Designing an antibody Fv against the protein Q58428

The site on this target, the protein with UniProt accession Q58428, posed a problem of mixed chemistry. Much of it lay in loops, where a lysine, a histidine and exposed backbone offered polar partners close to the nonpolar surfaces of prolines, a leucine and a methionine. A binder had to cover the nonpolar parts while compensating the polar groups for the water they lost.

Target sequence: SGGKDINYIEVNYEIKKGSLFPPGFVDCNENISYNDEVVLIKDDTFLGIGRALMSGFEMKKAKHGALVNIRNVKS

Starting Fv: VH: QITLKESGPTLVKPTQTLTLTCSFSGFSLSTSGVGVGWIRQPPGKALEWLALIDWDDDKYHTTSLKTRLTISKDTSKNQVVLTMTNMDPVDTATYYCAREYYDFWSGSDAFDIWGQGTTVTVSS VL: ELVLTQPPSVSAAPGQKVTISCSGSSSNIENNYVSWYQQLPGTAPKLLIYDNNKRPSGIPDRFSGSKSGTSATLGITGLQTGDEADYYCGTWDTYLRAYVFGGGTELTVL

Predicted complex (target, then binder):
């Protein structure tokens, strides 16, 4: 929770619809829960919307499998 | 040529601990993206994934058996070891080890080379 | 219940086409790559399809794979008696943090 209430996920690349895998992940709100709607950002810029496939706490440690189902990408 | 071979006892008694070794050649478990997993198959039944250890020493276990399973590796010997405690007759199965190839960027994930399997019978 | 659901059996005549389905969820089939394994009688499984639709070296192009949403499909054309086997789908499940196999499908060629 801290000072940010938004279910954000920070990524290191320009996303497209599909799945976010661990190498593209930078950071996130630890309080995200499985199946939550999340916003994907890069350098404070909104990139799109997805659905969490694990908790935010687990995302920070994950090395295997898709983290987020990316549903919408800003054009 | 890549090969994997399972070894260990073929008969164990209920409550005993089973230790199986996967000995492999033609690849190294120090190579990024490579893992070794264990899969079992009771007679006439479906495949059941048990556990996986990767090059980075991360370990994964099927939830239902997590408290009974331990997986470890010895990279210098090209071996992976599975230990399963408190064996029961329902654990009678053929046990396979297989190489897992995982591409981190794409998320590609498959067991591309399998051992021949070893049959373990649990009986008093 | 199984995480990945397959029909228990399918059959078709030599030379015909068959499809085998594999149904899952967003934590597995939808967002992770699907593989298919062939298990001939009395043998270890063999990788048949990976990355949803790619064939390893040595697998003929009459074997194909596809995925739509939470469902994957294995297609086999030009059926031969040597194709009689059990077929399993498999994929990583992100929620379970585990690899999962389907229940298997027995293919009979009659």
């Amino acid at each position: 929770s801290g000072g940010k209430d938004i279910n954000y996920i920070e990524v290191n690349y320009e996303i497209k619809k599909g799945s976010l895998f661990p190498p593209g992940f930078v950071d996130c709100n630890e309080n995200i829960s499985y199946n939550d709607e999340v916003v994907l950002i890069k350098d404070d810029t909104f990139l799109g919307i997805g659905r969490a496939l694990m908790s935010g706490f687990e995302m920070k440690k994950a090395k295997h499998g898709a983290l987020v189902n990316i549903r919408n990408v800003k054009s | 040529q890549i090969t994997l071979k399972e070894s260990g006892p073929t008969l164990v008694k209920p409550t005993q601990t089973l230790t199986l070794t996967c000995s492999f050649s033609g690849f190294s478990l120090s190579t990024s993206g490579v893992g070794v997993g264990w899969i079992r198959q009771p007679p006439g039944k479906a495949l059941e994934w048990l556990a996986l250890i990767d090059w980075d020493d991360d370990k994964y276990h099927t939830t239902s058996l997590k408290t009974r399973l331990t997986i470890s590796k010895d990279t210098s010997k090209n071996q992976v070891v599975l230990t399963m405690t408190n064996m029961d007759p329902v654990d009678t199965a053929t046990y396979y080890c297989a190489r897992e190839y995982y591409d981190f960027w794409s998320g590609s994930d498959a067991f591309d080379i399998w051992g021949q399997g070893t049959t373990v019978t649990v009986s008093s | 219940e199984l995480v990945l659901t397959q029909p228990p059996s399918v059959s078709a005549a030599p030379g015909q086409k068959v499809t085998i389905s594999c149904s899952g969820s967003s934590s597995n089939i939808e967002n992770n790559y699907v593989s298919w394994y062939q298990q001939l009688p009395g043998t270890a499984p063999k990788l048949l399809i990976y990355d949803n639709n790619k064939r390893p070296s040595g697998i003929p192009d009459r074997f194909s794979g596809s995925k739509s949403g939470t469902s994957a499909t294995l297609g086999i054309t030009g059926l031969q008696t040597g194709d009689e086997a059990d077929y399993y789908c498999g994929t990583w499940d992100t929620y379970l943090r585990a690899y999962v196999f389907g229940g298997g499908t027995e293919l009979t060629v009659l």

Every structure and binding effect described here was computed rather than measured. Numbering is sequential along each chain and follows no antibody scheme. Binder residues are marked heavy-chain or light-chain, and unmarked residues belong to the target. Each candidate was made from, and compared with, the running best, initially the starting Fv.

The first candidate combined heavy-chain E100S with light-chain S27F and T94Y. The glutamate had hydrogen-bonded to H64, and the serine had grazed Y34 and L53. The threonine had rested against L53, M54 and A66 and hydrogen-bonded to the A66 backbone. The predicted effect was negative. The complex could not be modelled reliably, so there were no new contacts to interpret. Crowding by the aromatic rings and loss of polar bonds were both plausible causes.

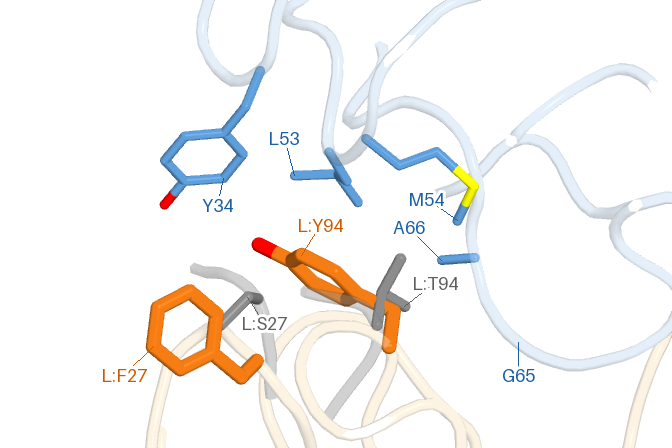
Light-chain T94Y and S27F are shown near target Y34, L53, M54, G65 and A66, with old side chains gray, new ones orange and target residues blue. Dashes in these pictures mark polar contacts in a single prediction; the discussion ignores those that don't recur across predictions.

Heavy-chain D58G and Y102H came next, with light-chain E30S. The aspartate had formed a salt bridge with K63, the tyrosine had contacted H64 and hydrogen-bonded to the G65 backbone, and the glutamate had only brushed N69. The set was predicted to be tolerated but was not kept. None of the replacements held a lasting contact. Heavy-chain L52 and D54 picked up H64, and heavy-chain D56 settled against K63, which may have offset the losses.

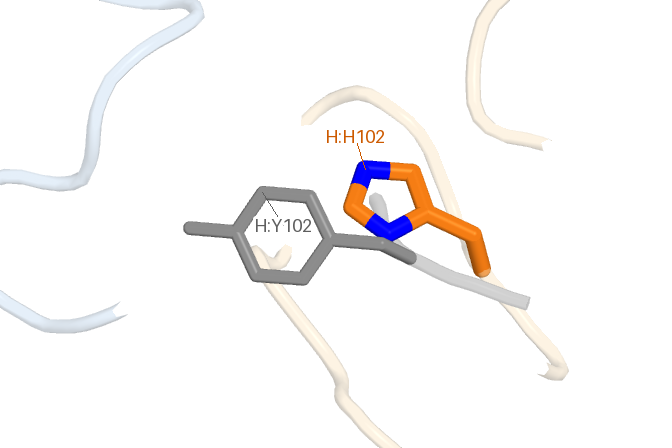
Heavy-chain Y102H is shown with the old binder laid onto the new pose and no target residue close enough to draw.

Another candidate carried heavy-chain S30T, V34M and D54Y plus light-chain T94S. Of the old residues, only the threonine had steadily engaged the target, at L53, M54 and A66. This design came out far ahead in the prediction and became the running best. Heavy-chain Y54 lay against H64 and hydrogen-bonded to it, while light-chain S94 kept the A66 backbone bond without threonine's packing. Light-chain R97 gained a salt bridge to E58, although heavy-chain D58 lost its bridge to K63 and heavy-chain E100 its bond to H64. The Fv may have found a better seating, but no single mutation could be credited.

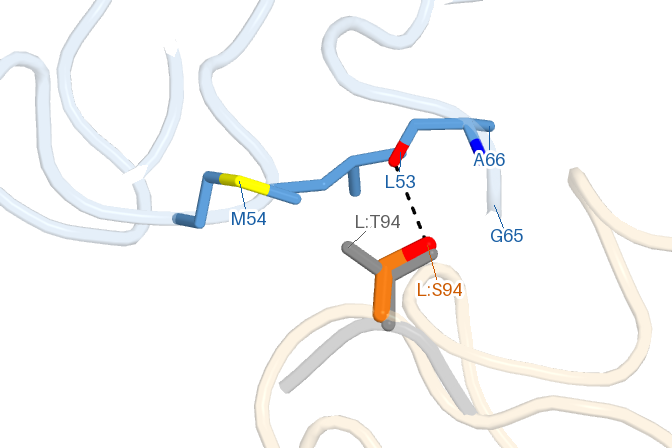
Light-chain T94S is shown beside target L53, M54, G65 and A66.

Heavy-chain Y54D removed the tyrosine bonded to H64, and was paired with heavy-chain S108Y at a position without steady contact. The pair was expected to hurt, though with some doubt. The aspartate scarcely reached H64, and the new tyrosine found no stable partner. Reduced contact with the histidine may have mattered, even though the heavy-chain D58 bridge to K63 returned and light-chain Y33 met F21.

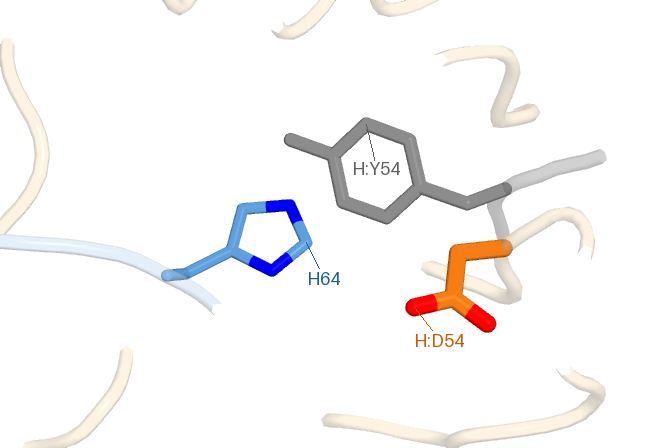
Heavy-chain Y54D is shown with target H64.

The same heavy-chain Y54D, beside H64, was then joined by heavy-chain W105R, replacing a tryptophan that had rested on P23. The prediction was about level, and the running best stood. Both new residues made only marginal contact, and hydrogen bonds from heavy-chain Y102 and D109 disappeared. Compensation may have come from heavy-chain L52 and Y60 engaging H64 and heavy-chain D58 bridging to K63.

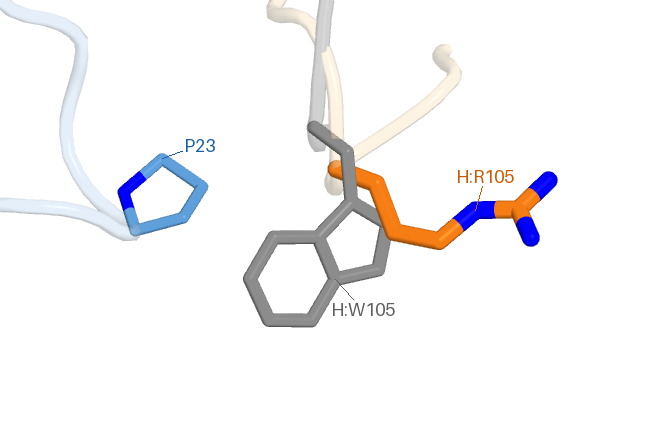
Heavy-chain W105R is shown with target P23.

Heavy-chain S32K and light-chain L96K, both at positions lacking steady contact, next accompanied heavy-chain Y54D and its removal of the ring on H64. This combination was predicted to be advantageous, and all three mutations were carried forward. None of the new side chains held on to the target. However, heavy-chain D58 regained its K63 bridge, heavy-chain E100 regained its H64 bond, and heavy-chain Y102 bonded to the K63 backbone. The benefit therefore seemed indirect, and heavy-chain Y54 was evidently dispensable.

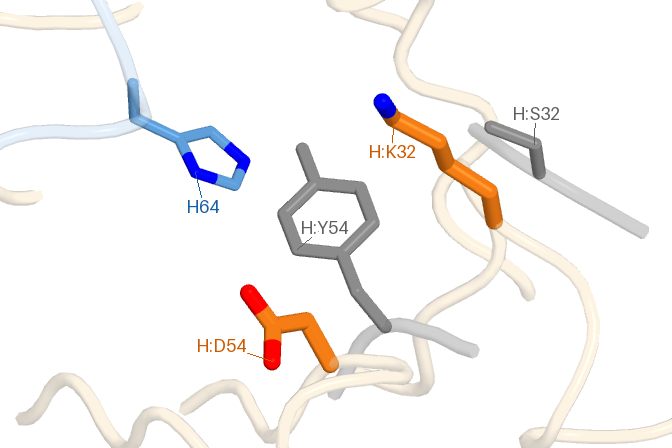
Heavy-chain Y54D and S32K are shown with target H64.

In the following candidate, heavy-chain K32S and W55Y changed residues with no lasting contact, while heavy-chain D109H replaced an aspartate that now only skimmed H64. The predicted effect was neutral, and nothing was adopted. The histidine likewise skimmed H64, the other replacements stayed unengaged, and heavy-chain Y60 moved against H64. Exchanging one marginal contact for another apparently mattered little.

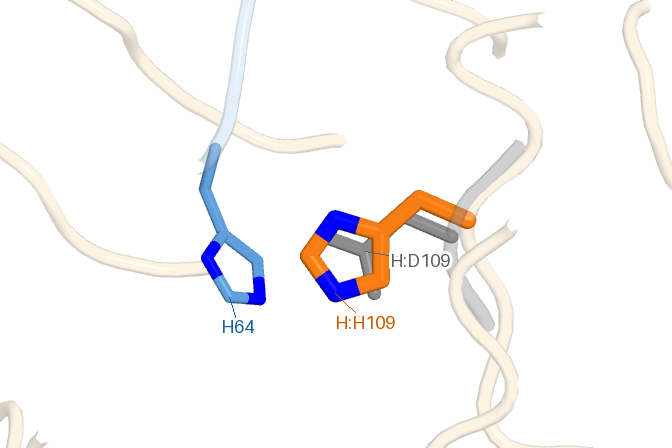
Heavy-chain D109H is shown next to target H64.

Heavy-chain K32S was also tried with heavy-chain W105Y and light-chain Y33W. The lysine had lacked a partner, the tryptophan had covered P23, and the tyrosine had brushed F21. These mutations were expected neither to help nor to hurt, and were set aside. Each new ring reproduced its predecessor's contact, and heavy-chain Y60 again met H64. P23 seemed to accept either aromatic face, as proline rings often do.

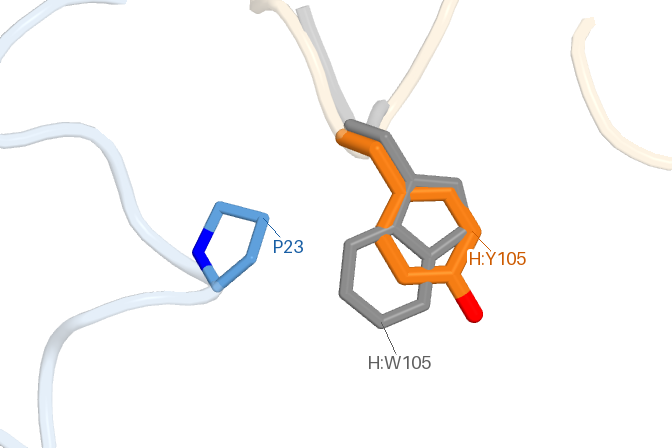
Heavy-chain W105Y is shown with target P23.

Heavy-chain Y102W was paired with light-chain S27M. The tyrosine had bonded to the K63 backbone and leaned on H64, while the serine had lightly touched Y34 and L53. The pair was predicted to be severely damaging. Tryptophan lay against K63 and H64 without the backbone bond, and methionine pressed on Y34 and L53. The lost hydroxyl or the added bulk could have been responsible, although the earlier histidine at heavy-chain 102 showed that losing the hydroxyl was not always costly.

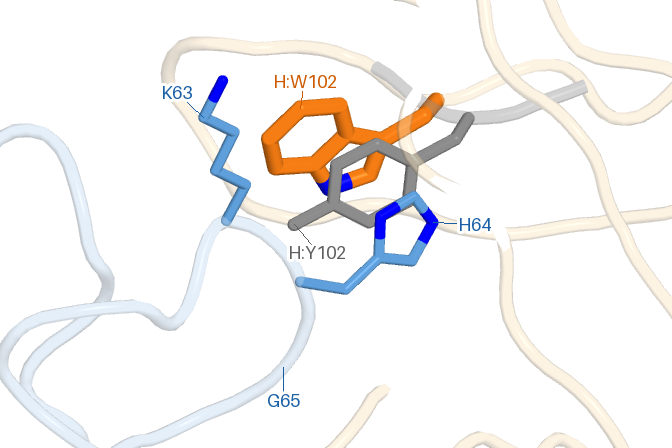
Heavy-chain Y102W is shown with target K63, H64 and G65.

Heavy-chain D109E lengthened the acid at the fringe of H64, while heavy-chain K32S removed the unengaged lysine. The candidate came out slightly ahead in the prediction and became the running best. Glutamate both contacted H64 closely and hydrogen-bonded to it, whereas the serine had no steady partner. The extra methylene plausibly improved the reach to the histidine, though the two mutations were not separated.

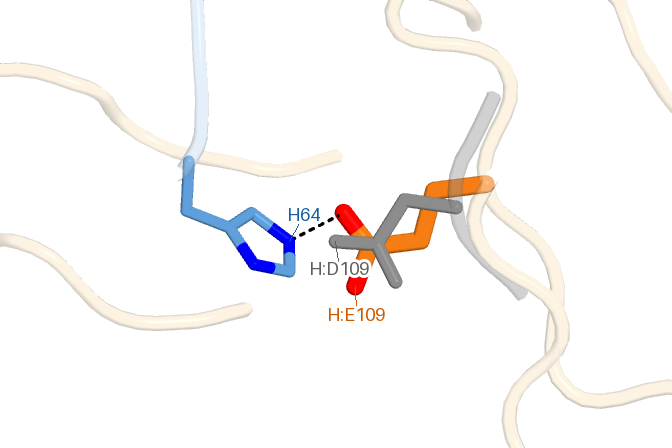
Heavy-chain D109E is shown beside target H64.

Next, heavy-chain E109D shortened that partner of H64, and light-chain S27Y replaced the serine at the edge of Y34 and L53. Together they were expected to hurt. The aspartate retained only a faint contact with H64, while the tyrosine packed against Y34 and L53. Phenylalanine, methionine and tyrosine at light-chain 27 had now all appeared in losing candidates, suggesting that bulk there disturbed the fit even when it added contact.

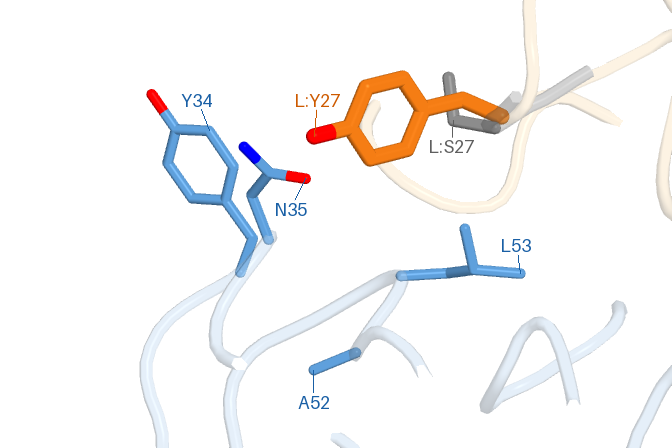
Light-chain S27Y is shown among target Y34, N35, A52 and L53.

Heavy-chain E109D, again altering the residue bonded to H64, was then combined with light-chain K96R at a position without steady contact. The pair was predicted to be tolerated, leaving the running best unchanged. This time the aspartate kept a hydrogen bond to H64, and light-chain W92 gained one to the H64 backbone, while the arginine stayed unengaged. The shorter acid could apparently serve, which cast more suspicion on light-chain S27Y in the preceding candidate.

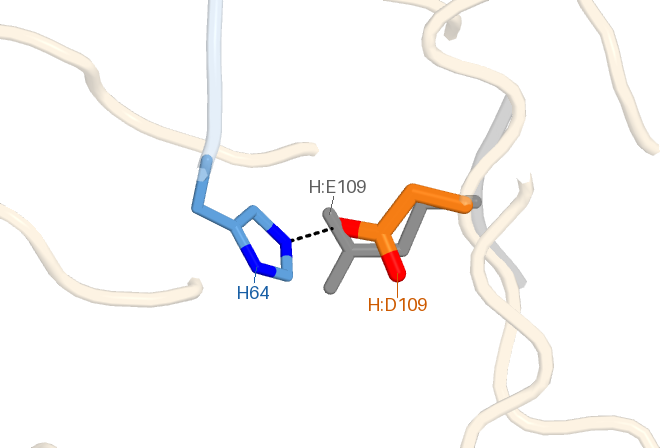
Heavy-chain E109D is shown with target H64.

Heavy-chain E109L put a nonpolar side chain in place of the glutamate bonded to H64, alongside heavy-chain W55Y, where the tryptophan had no stable partner. The candidate came out even in the prediction and was not retained. Leucine rested against H64 without a hydrogen bond, and the tyrosine made no lasting contact. Packing at heavy-chain 109 thus seemed able to stand in for charge.

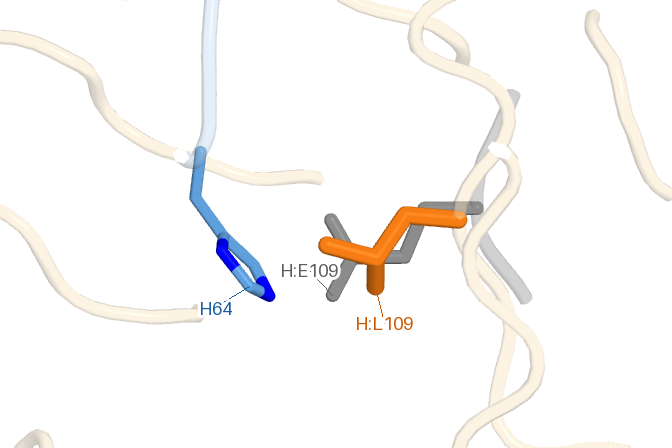
Heavy-chain E109L is shown next to target H64.

Heavy-chain F104Y added a hydroxyl to the ring lying on P22 and P23, and light-chain A98G trimmed a residue with no steady contact. The predicted effect was slightly positive, and both mutations entered the running best. Tyrosine covered the same prolines and glycine remained unengaged, so the contacts did not explain the gain.

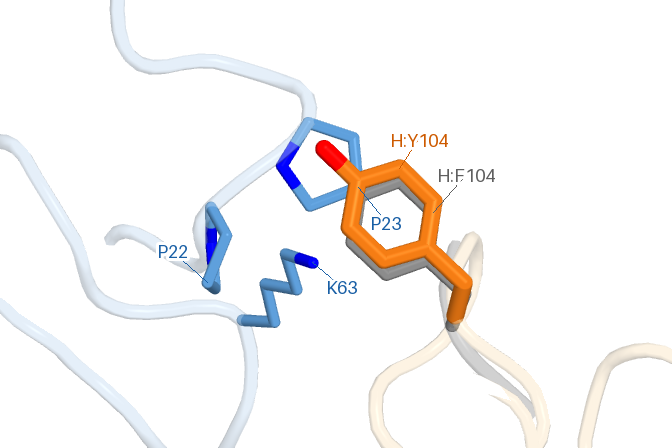
Heavy-chain F104Y is shown with target P22, P23 and K63.

Heavy-chain I113Y was tested alone, at a position that had not steadily touched the target. It was predicted to make little difference and was not kept. The tyrosine found no partner either, but light-chain R97 lost both its salt bridge to E58 and its proximity to the like-charged K61. The lost attraction and the relieved repulsion may have cancelled.

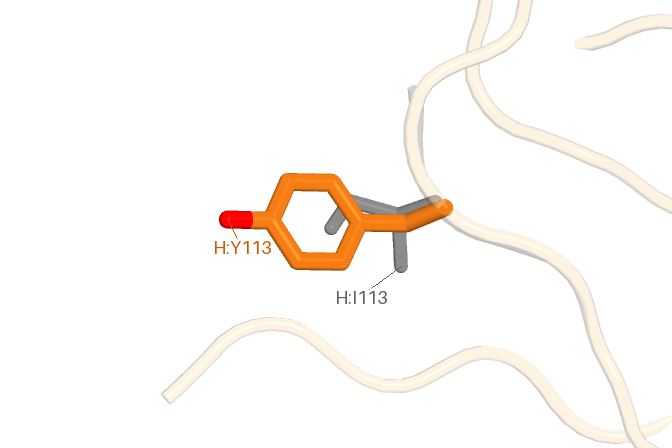
Heavy-chain I113Y is shown with no target residue near enough to draw.

Heavy-chain Y104F and E109Q were combined with light-chain G98A. The tyrosine had covered P22 and P23, the glutamate had bonded to H64, and the glycine had lacked steady contact. This candidate came out slightly behind in the prediction. Phenylalanine kept the proline contacts and alanine made none, while glutamine only grazed H64, which heavy-chain Y60 now engaged. Either the looser contact at heavy-chain 109 or the reversal of the previously adopted pair could have accounted for the dip.

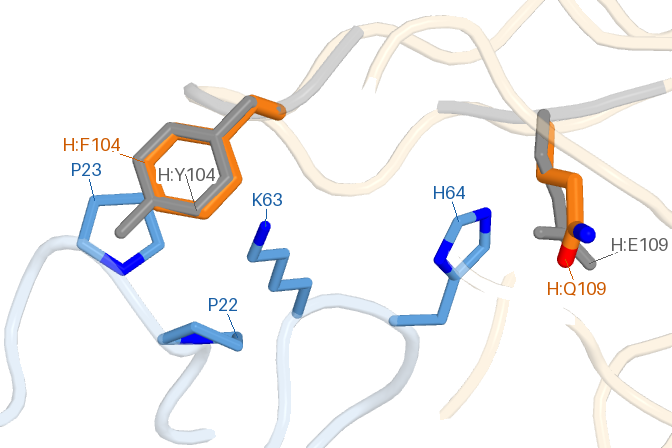
Heavy-chain Y104F and E109Q are shown with target P22, P23, K63 and H64.

The best design overall carried heavy-chain S30T, V34M, F104Y and D109E with light-chain T94S, L96K and A98G. It came out far ahead of the starting Fv in the prediction, and its interface was modelled with confidence.

Final Fv: VH: QITLKESGPTLVKPTQTLTLTCSFSGFSLTTSGMGVGWIRQPPGKALEWLALIDWDDDKYHTTSLKTRLTISKDTSKNQVVLTMTNMDPVDTATYYCAREYYDYWSGSEAFDIWGQGTTVTVSS VL: ELVLTQPPSVSAAPGQKVTISCSGSSSNIENNYVSWYQQLPGTAPKLLIYDNNKRPSGIPDRFSGSKSGTSATLGITGLQTGDEADYYCGTWDSYKRGYVFGGGTELTVL

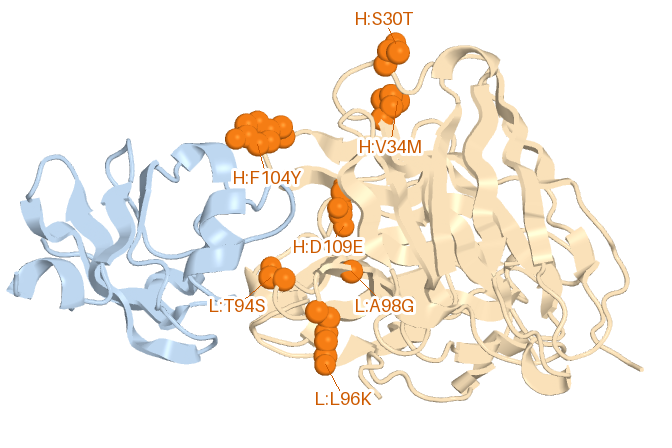
The whole final complex is shown with the target pale blue, the binder pale orange and the side chains that differ from the start as orange spheres.

The predictions favored a binder that surrounded K63 and H64 with acidic and aromatic side chains. Heavy-chain D56 and D58 paired with the lysine, heavy-chain E100 and E109 bonded to the histidine, and heavy-chain Y102 and light-chain W92 lay against that loop. Some of these contacts appeared replaceable, and heavy-chain 109 accepted aspartate, histidine or leucine with at most a slight preference for glutamate. Aromatic rings at heavy-chain 104 and 105 suited the proline patch, although arginine was tolerated at the latter position.

Light-chain N31 supplied hydrogen bonds to S19, light-chain N32 and S94 bonded to the A66 backbone, and light-chain Y95 covered Y34. The bridge from light-chain R97 to E58 seemed optional. The predictions favored small hydroxyl-bearing residues at light-chain 27 and 94 and argued against bulk there or tryptophan at heavy-chain 102, with the caution that each of those mutations was tested only alongside others.